Editing a nanobody against hemerythrin

The nanobody covers a helical surface of hemerythrin from Heliobacteriaceae. One stretch offers a tryptophan among glutamines and glutamates, and another offers two tyrosines and an arginine.

Target sequence: MFKWDEKYKIGIWQIDEQHQELFRIAGQAYNLLNETREDKFDDIIEVIKELQRYTVYHFNTEEGFMTEHNYDGFRVQKQQHGEFVNKIYSIEAEQINEDQEDFILGLLCYVSEWLINHILEEDMKMVKLKRLRA

Starting nanobody: QVQLVESGGGLVQAGGSLRLSCAASGFTFEIEYTHWYRQAPGKEREWVAAIRIKGPSTHYADSVKGRFTISRDNAKNTVYLQMNSLKPEDTAVYYCNVDAFDRDPRGGFYWGQGTQVTVSA

Predicted structure:
Amino acid sequence: MFKWDEKYKIGIWQIDEQHQELFRIAGQAYNLLNETREDKFDDIIEVIKELQRYTVYHFNTEEGFMTEHNYDGFRVQKQQHGEFVNKIYSIEAEQINEDQEDFILGLLCYVSEWLINHILEEDMKMVKLKRLRA
Amino acid sequence: QVQLVESGGGLVQAGGSLRLSCAASGFTFEIEYTHWYRQAPGKEREWVAAIRIKGPSTHYADSVKGRFTISRDNAKNTVYLQMNSLKPEDTAVYYCNVDAFDRDPRGGFYWGQGTQVTVSA
């Protein structure tokens, strides 16, 4: 389902490990679907909080690499990062409680599509232009 | 309050060994990586090694691979840098740096004050 693939590696070890961690955190949400509990609200909230915190941490790492190496795509990436963060921090309790299973699936789909596209289109571009010294 | 304290530096002859320690305290959040950096007089600070706290990952700069080993003792909240086969070019102030995953939006990098390593010919 939502799984790390070696083709997502960009060649910067810290960023590659953090990308794998983002997939792991998202996978915790997927695991909640398989639990027999009736109400998963508190666990969904904890996964969202972990995702929010780790995403900000990860983007700070990427932006640090970009500024250290004077990457000319920094402003575009920073804007994309800000938009994603705003989206995941705008999640409200009523969105979750209306249908917890549907919420988890929607979150997984959104995060996985965003993250995979970002890695393959923007992060790879950063490495291919050879503007970074890893 | 978050604090990082390096220790273990000193004067050693070429070919010798030293073990640096980075003791962390005051963290209320998850540490993802601990790094060692070094800065020689008149040079920019350079990255030396990193360890991921939640796994077996260790990483080294090419200049120290095979000579330096980074390790951790999570019970003591301490990261070590074992430096073997030391060369005069390893002379620098060594700093530990913690990449912290903070539930507080203020997150950030935390640096120690550094420990001097001097390697004589």
């Amino acid at each position: 389902m939502f799984k790390w693939d070696e083709k997502y590696k960009i060649g910067i070890w810290q960023i590659d490990e953090q990308h794998q961690e983002l997939f792991r955190i998202a996978g915790q949400a997927y695991n909640l679907l398989n639990e027999t509990r009736e109400d998963k609200f508190d666990d969904i909230i904890e996964v969202i909080k972990e995702l929010q915190r780790y995403t900000v941490y990860h983007f700070n790492t990427e932006e640090g690499f970009m500024t250290e190496h004077n990457y000319d795509g920094f402003r575009v990436q920073k804007q994309q990062h800000g938009e994603f963060v705003n989206k995941i921090y705008s999640i409200e309790a009523e969105q979750i409680n209306e249908d917890q299973e549907d919420f988890i699936l929607g979150l997984l789909c959104y995060v996985s599509e965003w993250l995979i596209n970002h890695i393959l289109e923007e992060d790879m571009k950063m490495v291919k232009l050879k503007r970074l010294r890893a | 309050q978050v604090q990082l304290v390096e220790s273990g530096g000193g004067l050693v002859q070429a070919g010798g060994s030293l073990r640096l320690s980075c003791a962390a305290s005051g963290f209320t959040f998850e540490i993802e990586y601990t790094h060692w950096y070094r800065q020689a007089p008149g040079k920019e600070r350079e990255w030396v090694a990193a360890i991921r706290i939640k796994g077996p990952s260790t990483h080294y700069a090419d200049s120290v691979k095979g000579r330096f080993t980074i390790s951790r003792d999570n019970a003591k909240n301490t990261v070590y840098l074992q430096m073997n086969s030391l060369k005069p070019e390893d002379t620098a102030v060594y700093y530990c740096n913690v990449d912290a995953f903070d539930r507080d939006p203020r997150g950030g990098f935390y640096w120690g004050q550094g420990t001097q390593v001097t390697v004589s010919a």

All structures and outcomes here are computed predictions, not measurements, and real binding may differ. Numbering is sequential along each chain and follows no antibody scheme.

At the start, binder Tyr33, His35, Trp47, Ala50 and His59 surround target Trp13, while binder Tyr33, Ser57 and His59 hydrogen bond to target Glu17. Binder Glu32 and Phe101 lie against target Tyr54 and Tyr57. Each mutant is compared with the parent, meaning the best design so far.

S57D, in CDR2, is predicted to be severely damaging. Ser57 hydrogen bonds to target Glu17, whereas the mutant has no reliable placement on the target. Aspartate probably replaces a hydrogen bond donor with a charge that repels the glutamate.

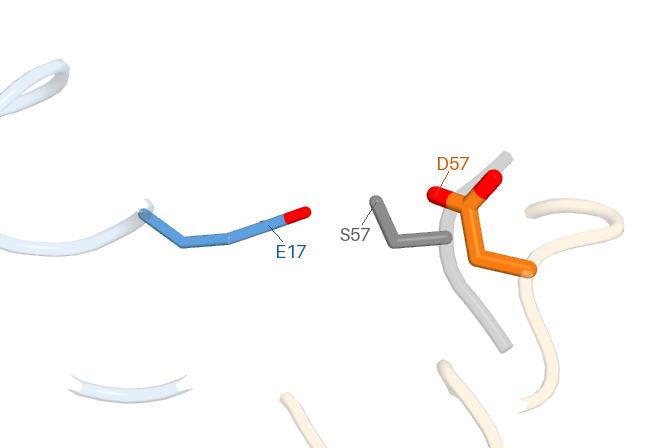
S57D beside target Glu17, with the old side chain gray, the new one orange and the target blue. The close-ups each come from a single predicted structure, whose polar contacts are dashed; the discussion ignores those that don't recur across predictions.

E32Y+S57T+D99E+D102S gives much weaker predicted binding. In the parent, Glu32, Ser57 and Asp99 hydrogen bond to target Tyr54, Glu17 and Gln14 respectively, and Asp102 grazes target Arg53. All three CDRs change and the new pose is uncertain, so no single edit can be blamed.

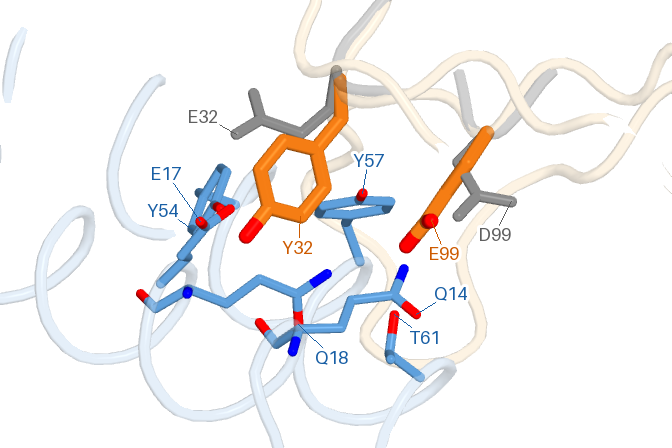
E32Y+D99E laid onto the parent's pose, near target Gln14, Glu17, Tyr54 and Tyr57.

With Y33H+A100V+F101Y+R103T, predicted binding is weaker. Two interface rings change: Tyr33, which rests on target Trp13 and Gln14, and Phe101, which meets the two target tyrosines. Binder Ala100 and Arg103 make little contact. Altered aromatic packing may be the cost, but the mutant's contacts cannot be assigned reliably.

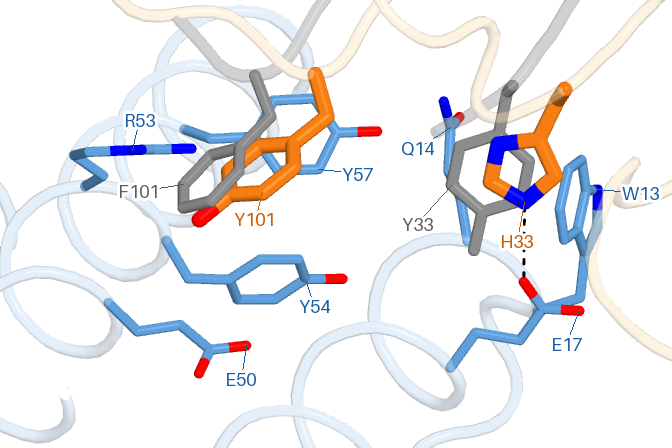
Y33H+F101Y near target Trp13, Gln14, Glu17, Tyr54 and Tyr57.

R52K is predicted to be damaging. In CDR2, Arg52 lies along target Glu17 and forms a salt bridge with target Glu21. Lysine keeps the charge but yields no dependable pose, suggesting that arginine's reach or flat guanidinium group also matters.

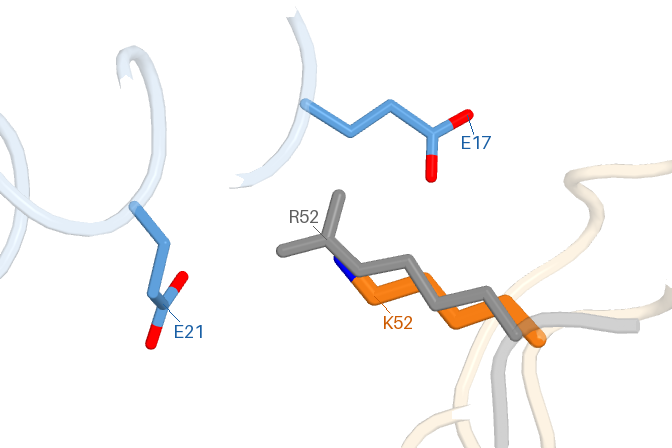
R52K beside target Glu17 and Glu21.

Y33D+A100G weakens predicted binding sharply, and the mutant's position is unresolved. Aspartate removes the CDR1 ring from target Trp13 and may repel target Glu17. Ala100 only brushes target Tyr57, although glycine there could loosen CDR3.

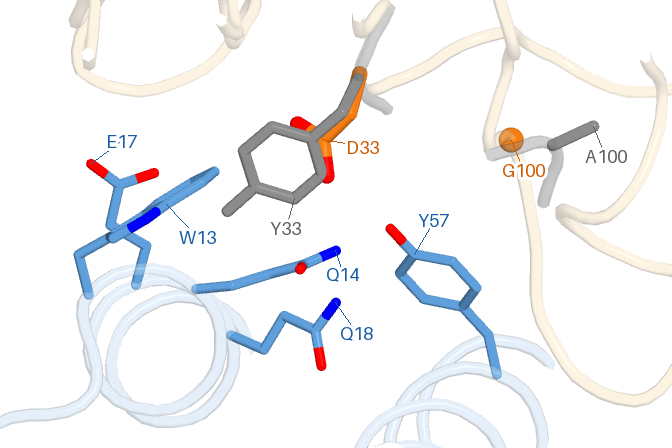
Y33D+A100G laid onto the parent's pose, near target Trp13, Gln14, Glu17 and Tyr57.

K54R is predicted to be advantageous, and this mutant becomes the parent. Lys54 in CDR2 has no lasting contact, but arginine forms a salt bridge with target Glu21. It also approaches the positive charge of target Arg24, a penalty the bridge apparently outweighs.

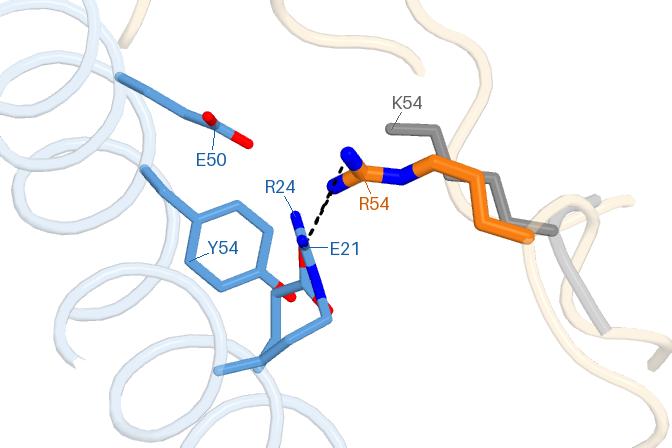
K54R with target Glu21, Arg24, Glu50 and Tyr54.

F101M+P105G strengthens predicted binding, and both CDR3 edits are carried forward. Met101 preserves the phenylalanine's contacts with target Arg53, Tyr54 and Tyr57 and adds a backbone hydrogen bond to that arginine. Where Pro105 leans on target Val56, Gly105 bonds backbone to backbone with target Tyr57. Target Arg53 also gains a salt bridge with binder Glu30 and a backbone hydrogen bond from binder Asp102. A more flexible loop may settle closer, though neither edit is tested alone.

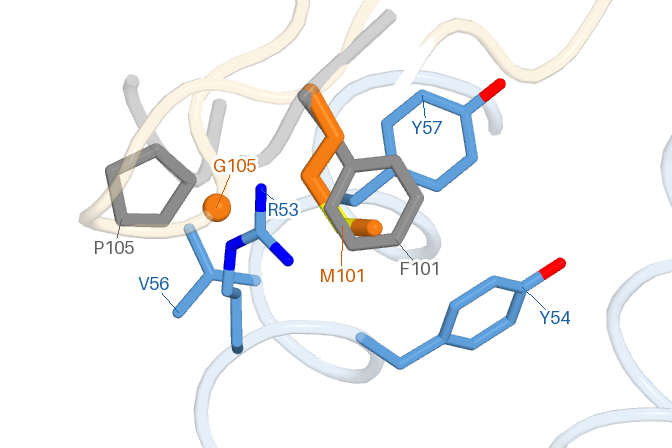
F101M+P105G with target Arg53, Tyr54, Val56 and Tyr57.

For E32Q+R103L+G108R, predicted binding is stronger, and all three edits enter the parent. Gln32 stays against target Tyr57, and position 108 still has no stable contact. Arg103 only skims target Arg53, whereas Leu103 hydrogen bonds to it through the backbone, perhaps helped by the removal of a like charge. The backbone of binder Gly107 gains a bond to target Asn60, while binder Glu30 and Met101 lose their polar links to target Arg53. The credit cannot be divided among the edits.

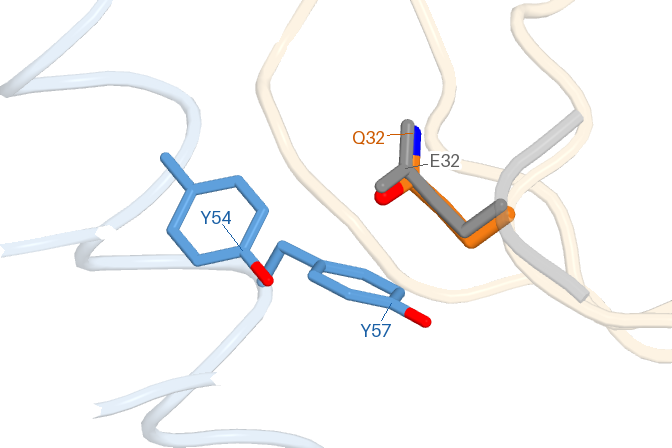
E32Q beside target Tyr54 and Tyr57.

Y33H+G105Y is predicted to be highly damaging. His33 retains the contact with target Trp13 and the bond to target Glu17 but loses target Gln14. Tyr105 gives up the glycine's bond to target Tyr57 and hardly reaches the surface. Backbone bonds from binder residues 102, 103 and 107 also disappear, suggesting that CDR3 shifts. Either edit could be responsible.

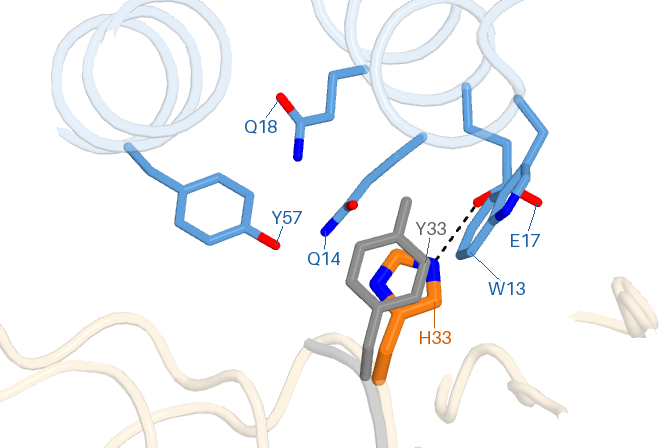
Y33H among target Trp13, Gln14, Glu17, Gln18 and Tyr57.

E30D+A50I makes predicted binding much weaker, leaving no trustworthy pose. Glu30 in CDR1 has only a marginal contact with target Arg53, while Ala50 in CDR2 sits directly against target Trp13. Branched isoleucine may crowd the tryptophan, though its effect is not isolated.

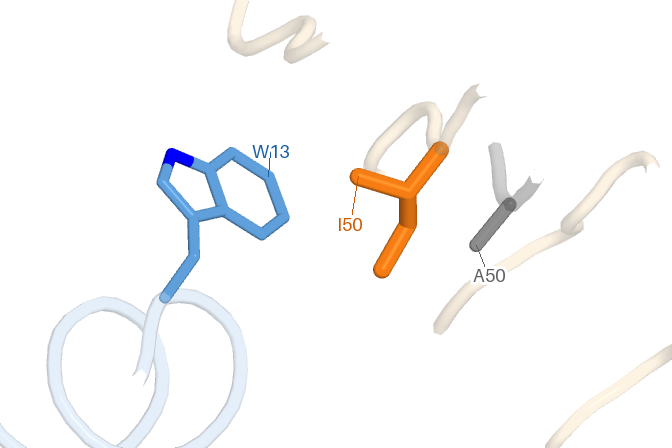
A50I beside target Trp13.

A100V+D104N+G105I, all in CDR3, is predicted to be damaging. Position 100 still grazes target Tyr57, and position 104 loses only faint contacts. Ile105 lacks the glycine's bond to target Tyr57, and the loop's backbone bonds to target Arg53 and Asn60 go too, although binder Leu103 now rests on that arginine. The loop may need a conformation that comes more easily to glycine.

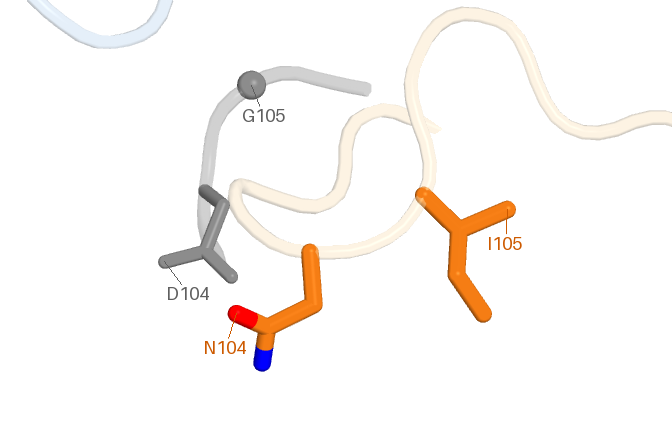
G105I+D104N, with the parent laid onto the mutant's pose and no target residue near enough to draw.

G107I gives weaker predicted binding. This CDR3 position trades a backbone hydrogen bond to target Asn60 for packing against target Tyr57, Asn60 and Thr61. In this parent, the added contact seems not to repay the lost bond or flexibility.

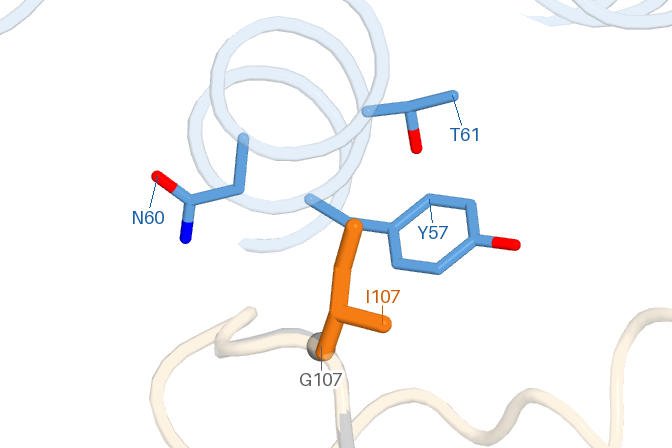
G107I with target Tyr57, Asn60 and Thr61.

Y33F is predicted to be severely damaging. Phe33 lies against target Trp13 and Glu17, but has neither the hydrogen bond to that glutamate nor the contact with target Gln14. Binder Arg52 gains a salt bridge to target Glu17, yet CDR3 loses its backbone bonds to target Arg53 and Asn60. Since only a hydroxyl is removed, that group probably helps position the wider interface.

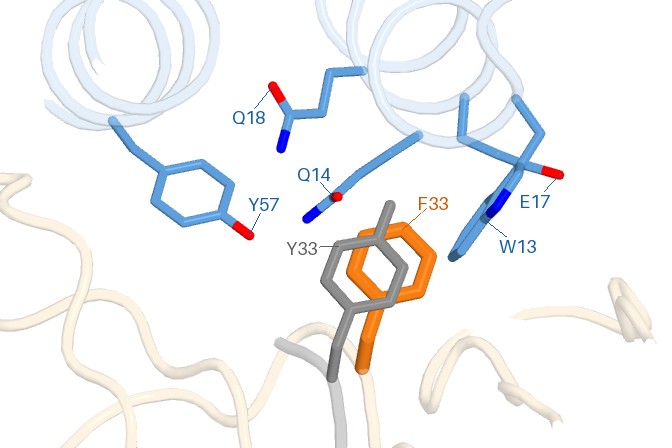
Y33F among target Trp13, Gln14, Glu17, Gln18 and Tyr57.

P56G+D99E+G107I+F109H is predicted to be advantageous, and the whole set is kept. Glu99 maintains the aspartate's hydrogen bonds to target Gln14 and Tyr57, without its packing against the tyrosine. Ile107 again covers target Tyr57, Asn60 and Thr61, while positions 56 and 109 have no persistent contact before or after. Binder Glu30 regains its bridge to target Arg53 and binder Arg52 settles on target Glu17, but binder His35 eases away from target Trp13 and binder Leu103 loses its backbone bond. D99E and G107I each appear in an earlier losing mutant, so context seems to matter in a way the contacts do not explain.

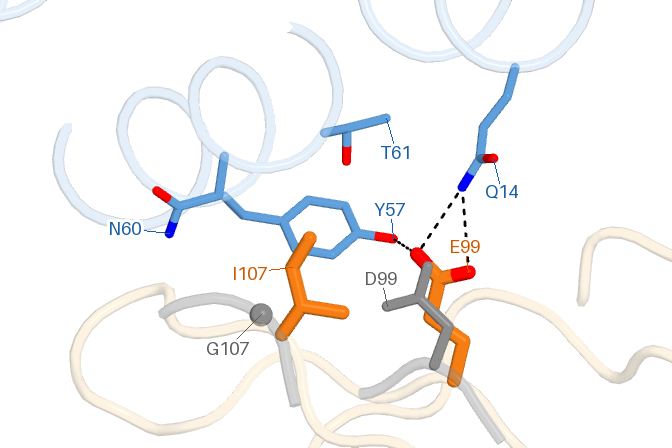
D99E+G107I with target Gln14, Tyr57, Asn60 and Thr61.

With Q32H+R52N+D102V, predicted binding is far weaker. His32 adds contact with target Tyr54, and Val102 loses a glancing contact with target Arg53, which also loses its bridge to binder Glu30. Asn52 hydrogen bonds to target Glu17 but cannot replace the arginine's salt bridge to target Glu21. The missing charge pairs are a plausible cause.

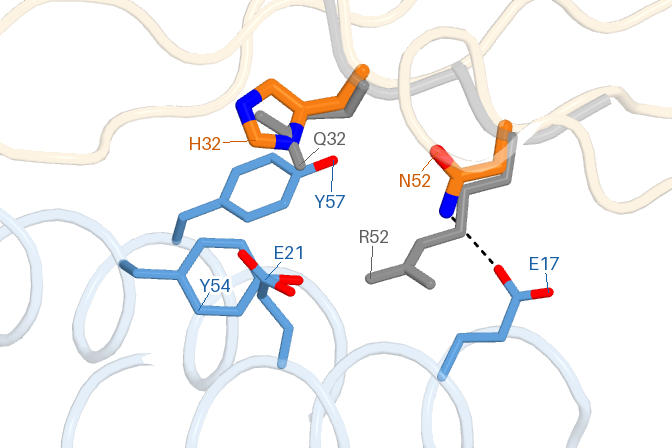
Q32H+R52N with target Glu17, Glu21, Tyr54 and Tyr57.

T34I+L103E is predicted to be tolerated, with essentially no change, so the parent stays. Position 34 in CDR1 has no regular target contact as either residue. Glu103, like the leucine, only brushes target Arg53 and forms no salt bridge despite its opposite charge.

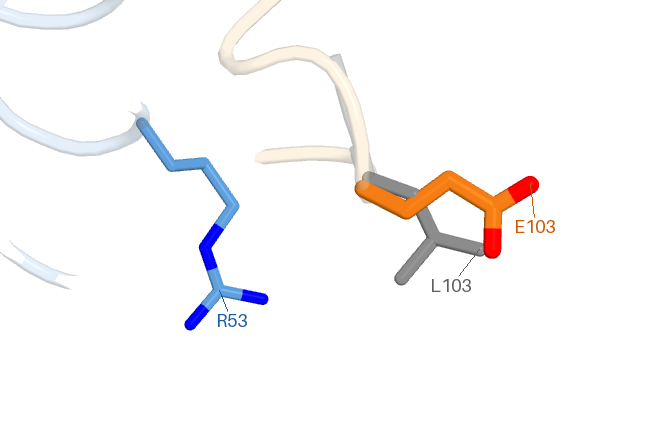
L103E beside target Arg53.

H35W+R52F leaves predicted binding weaker. Trp35 in CDR1 turns a slight contact with target Trp13 into packing against it and target Gln14. Phe52 lies on target Glu17 and Glu21 but cannot pair with their charges, a loss that may outweigh the extra aromatic contact.

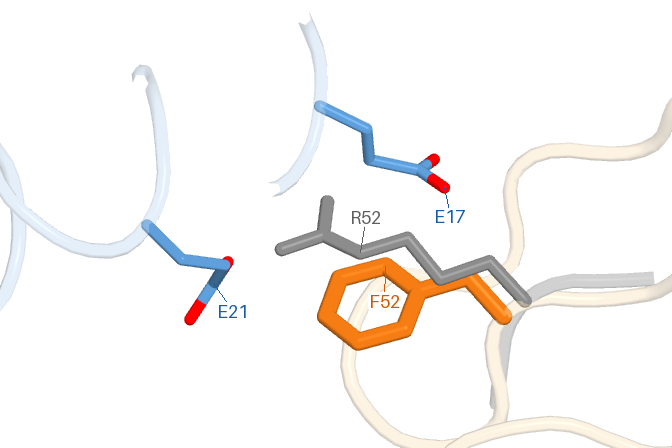
R52F beside target Glu17 and Glu21.

The best design overall carries E32Q+K54R+P56G+D99E+F101M+R103L+P105G+G107I+G108R+F109H. Its predicted binding is much stronger than that of the starting nanobody, and its interface is modelled with confidence.

Final nanobody: QVQLVESGGGLVQAGGSLRLSCAASGFTFEIQYTHWYRQAPGKEREWVAAIRIRGGSTHYADSVKGRFTISRDNAKNTVYLQMNSLKPEDTAVYYCNVEAMDLDGRIRHYWGQGTQVTVSA

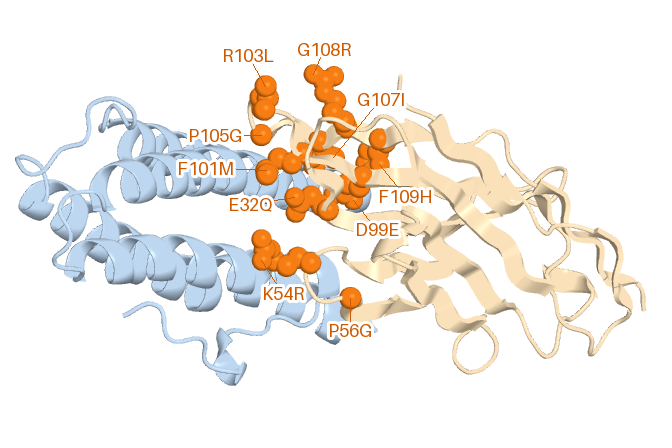
The final complex, with the target pale blue, the binder pale orange and the side chains that differ from the start as orange spheres.

The predictions favor a binder that encloses target Trp13 and complements the nearby glutamates. Binder Tyr33 supplies both a ring and a hydroxyl, Trp47 and a small Ala50 flank the tryptophan, and Ser57 and His59 hydrogen bond to target Glu17. At binder positions 52 and 54, arginine is preferred even to lysine and pairs with target Glu21.

Around target Tyr57, the favored arrangement combines packing from binder Gln32 and Met101, hydrogen bonding from binder Glu99 and a close backbone approach at binder Gly105, while binder Glu30 pairs with target Arg53. These preferences come from grouped edits, and hydrophobic Ile107 is favored only with its accompanying changes. The predictions argue against an acid at binder position 57 and against replacing Tyr33 or Arg52, and, less certainly, against bulky side chains at binder positions 50 and 105.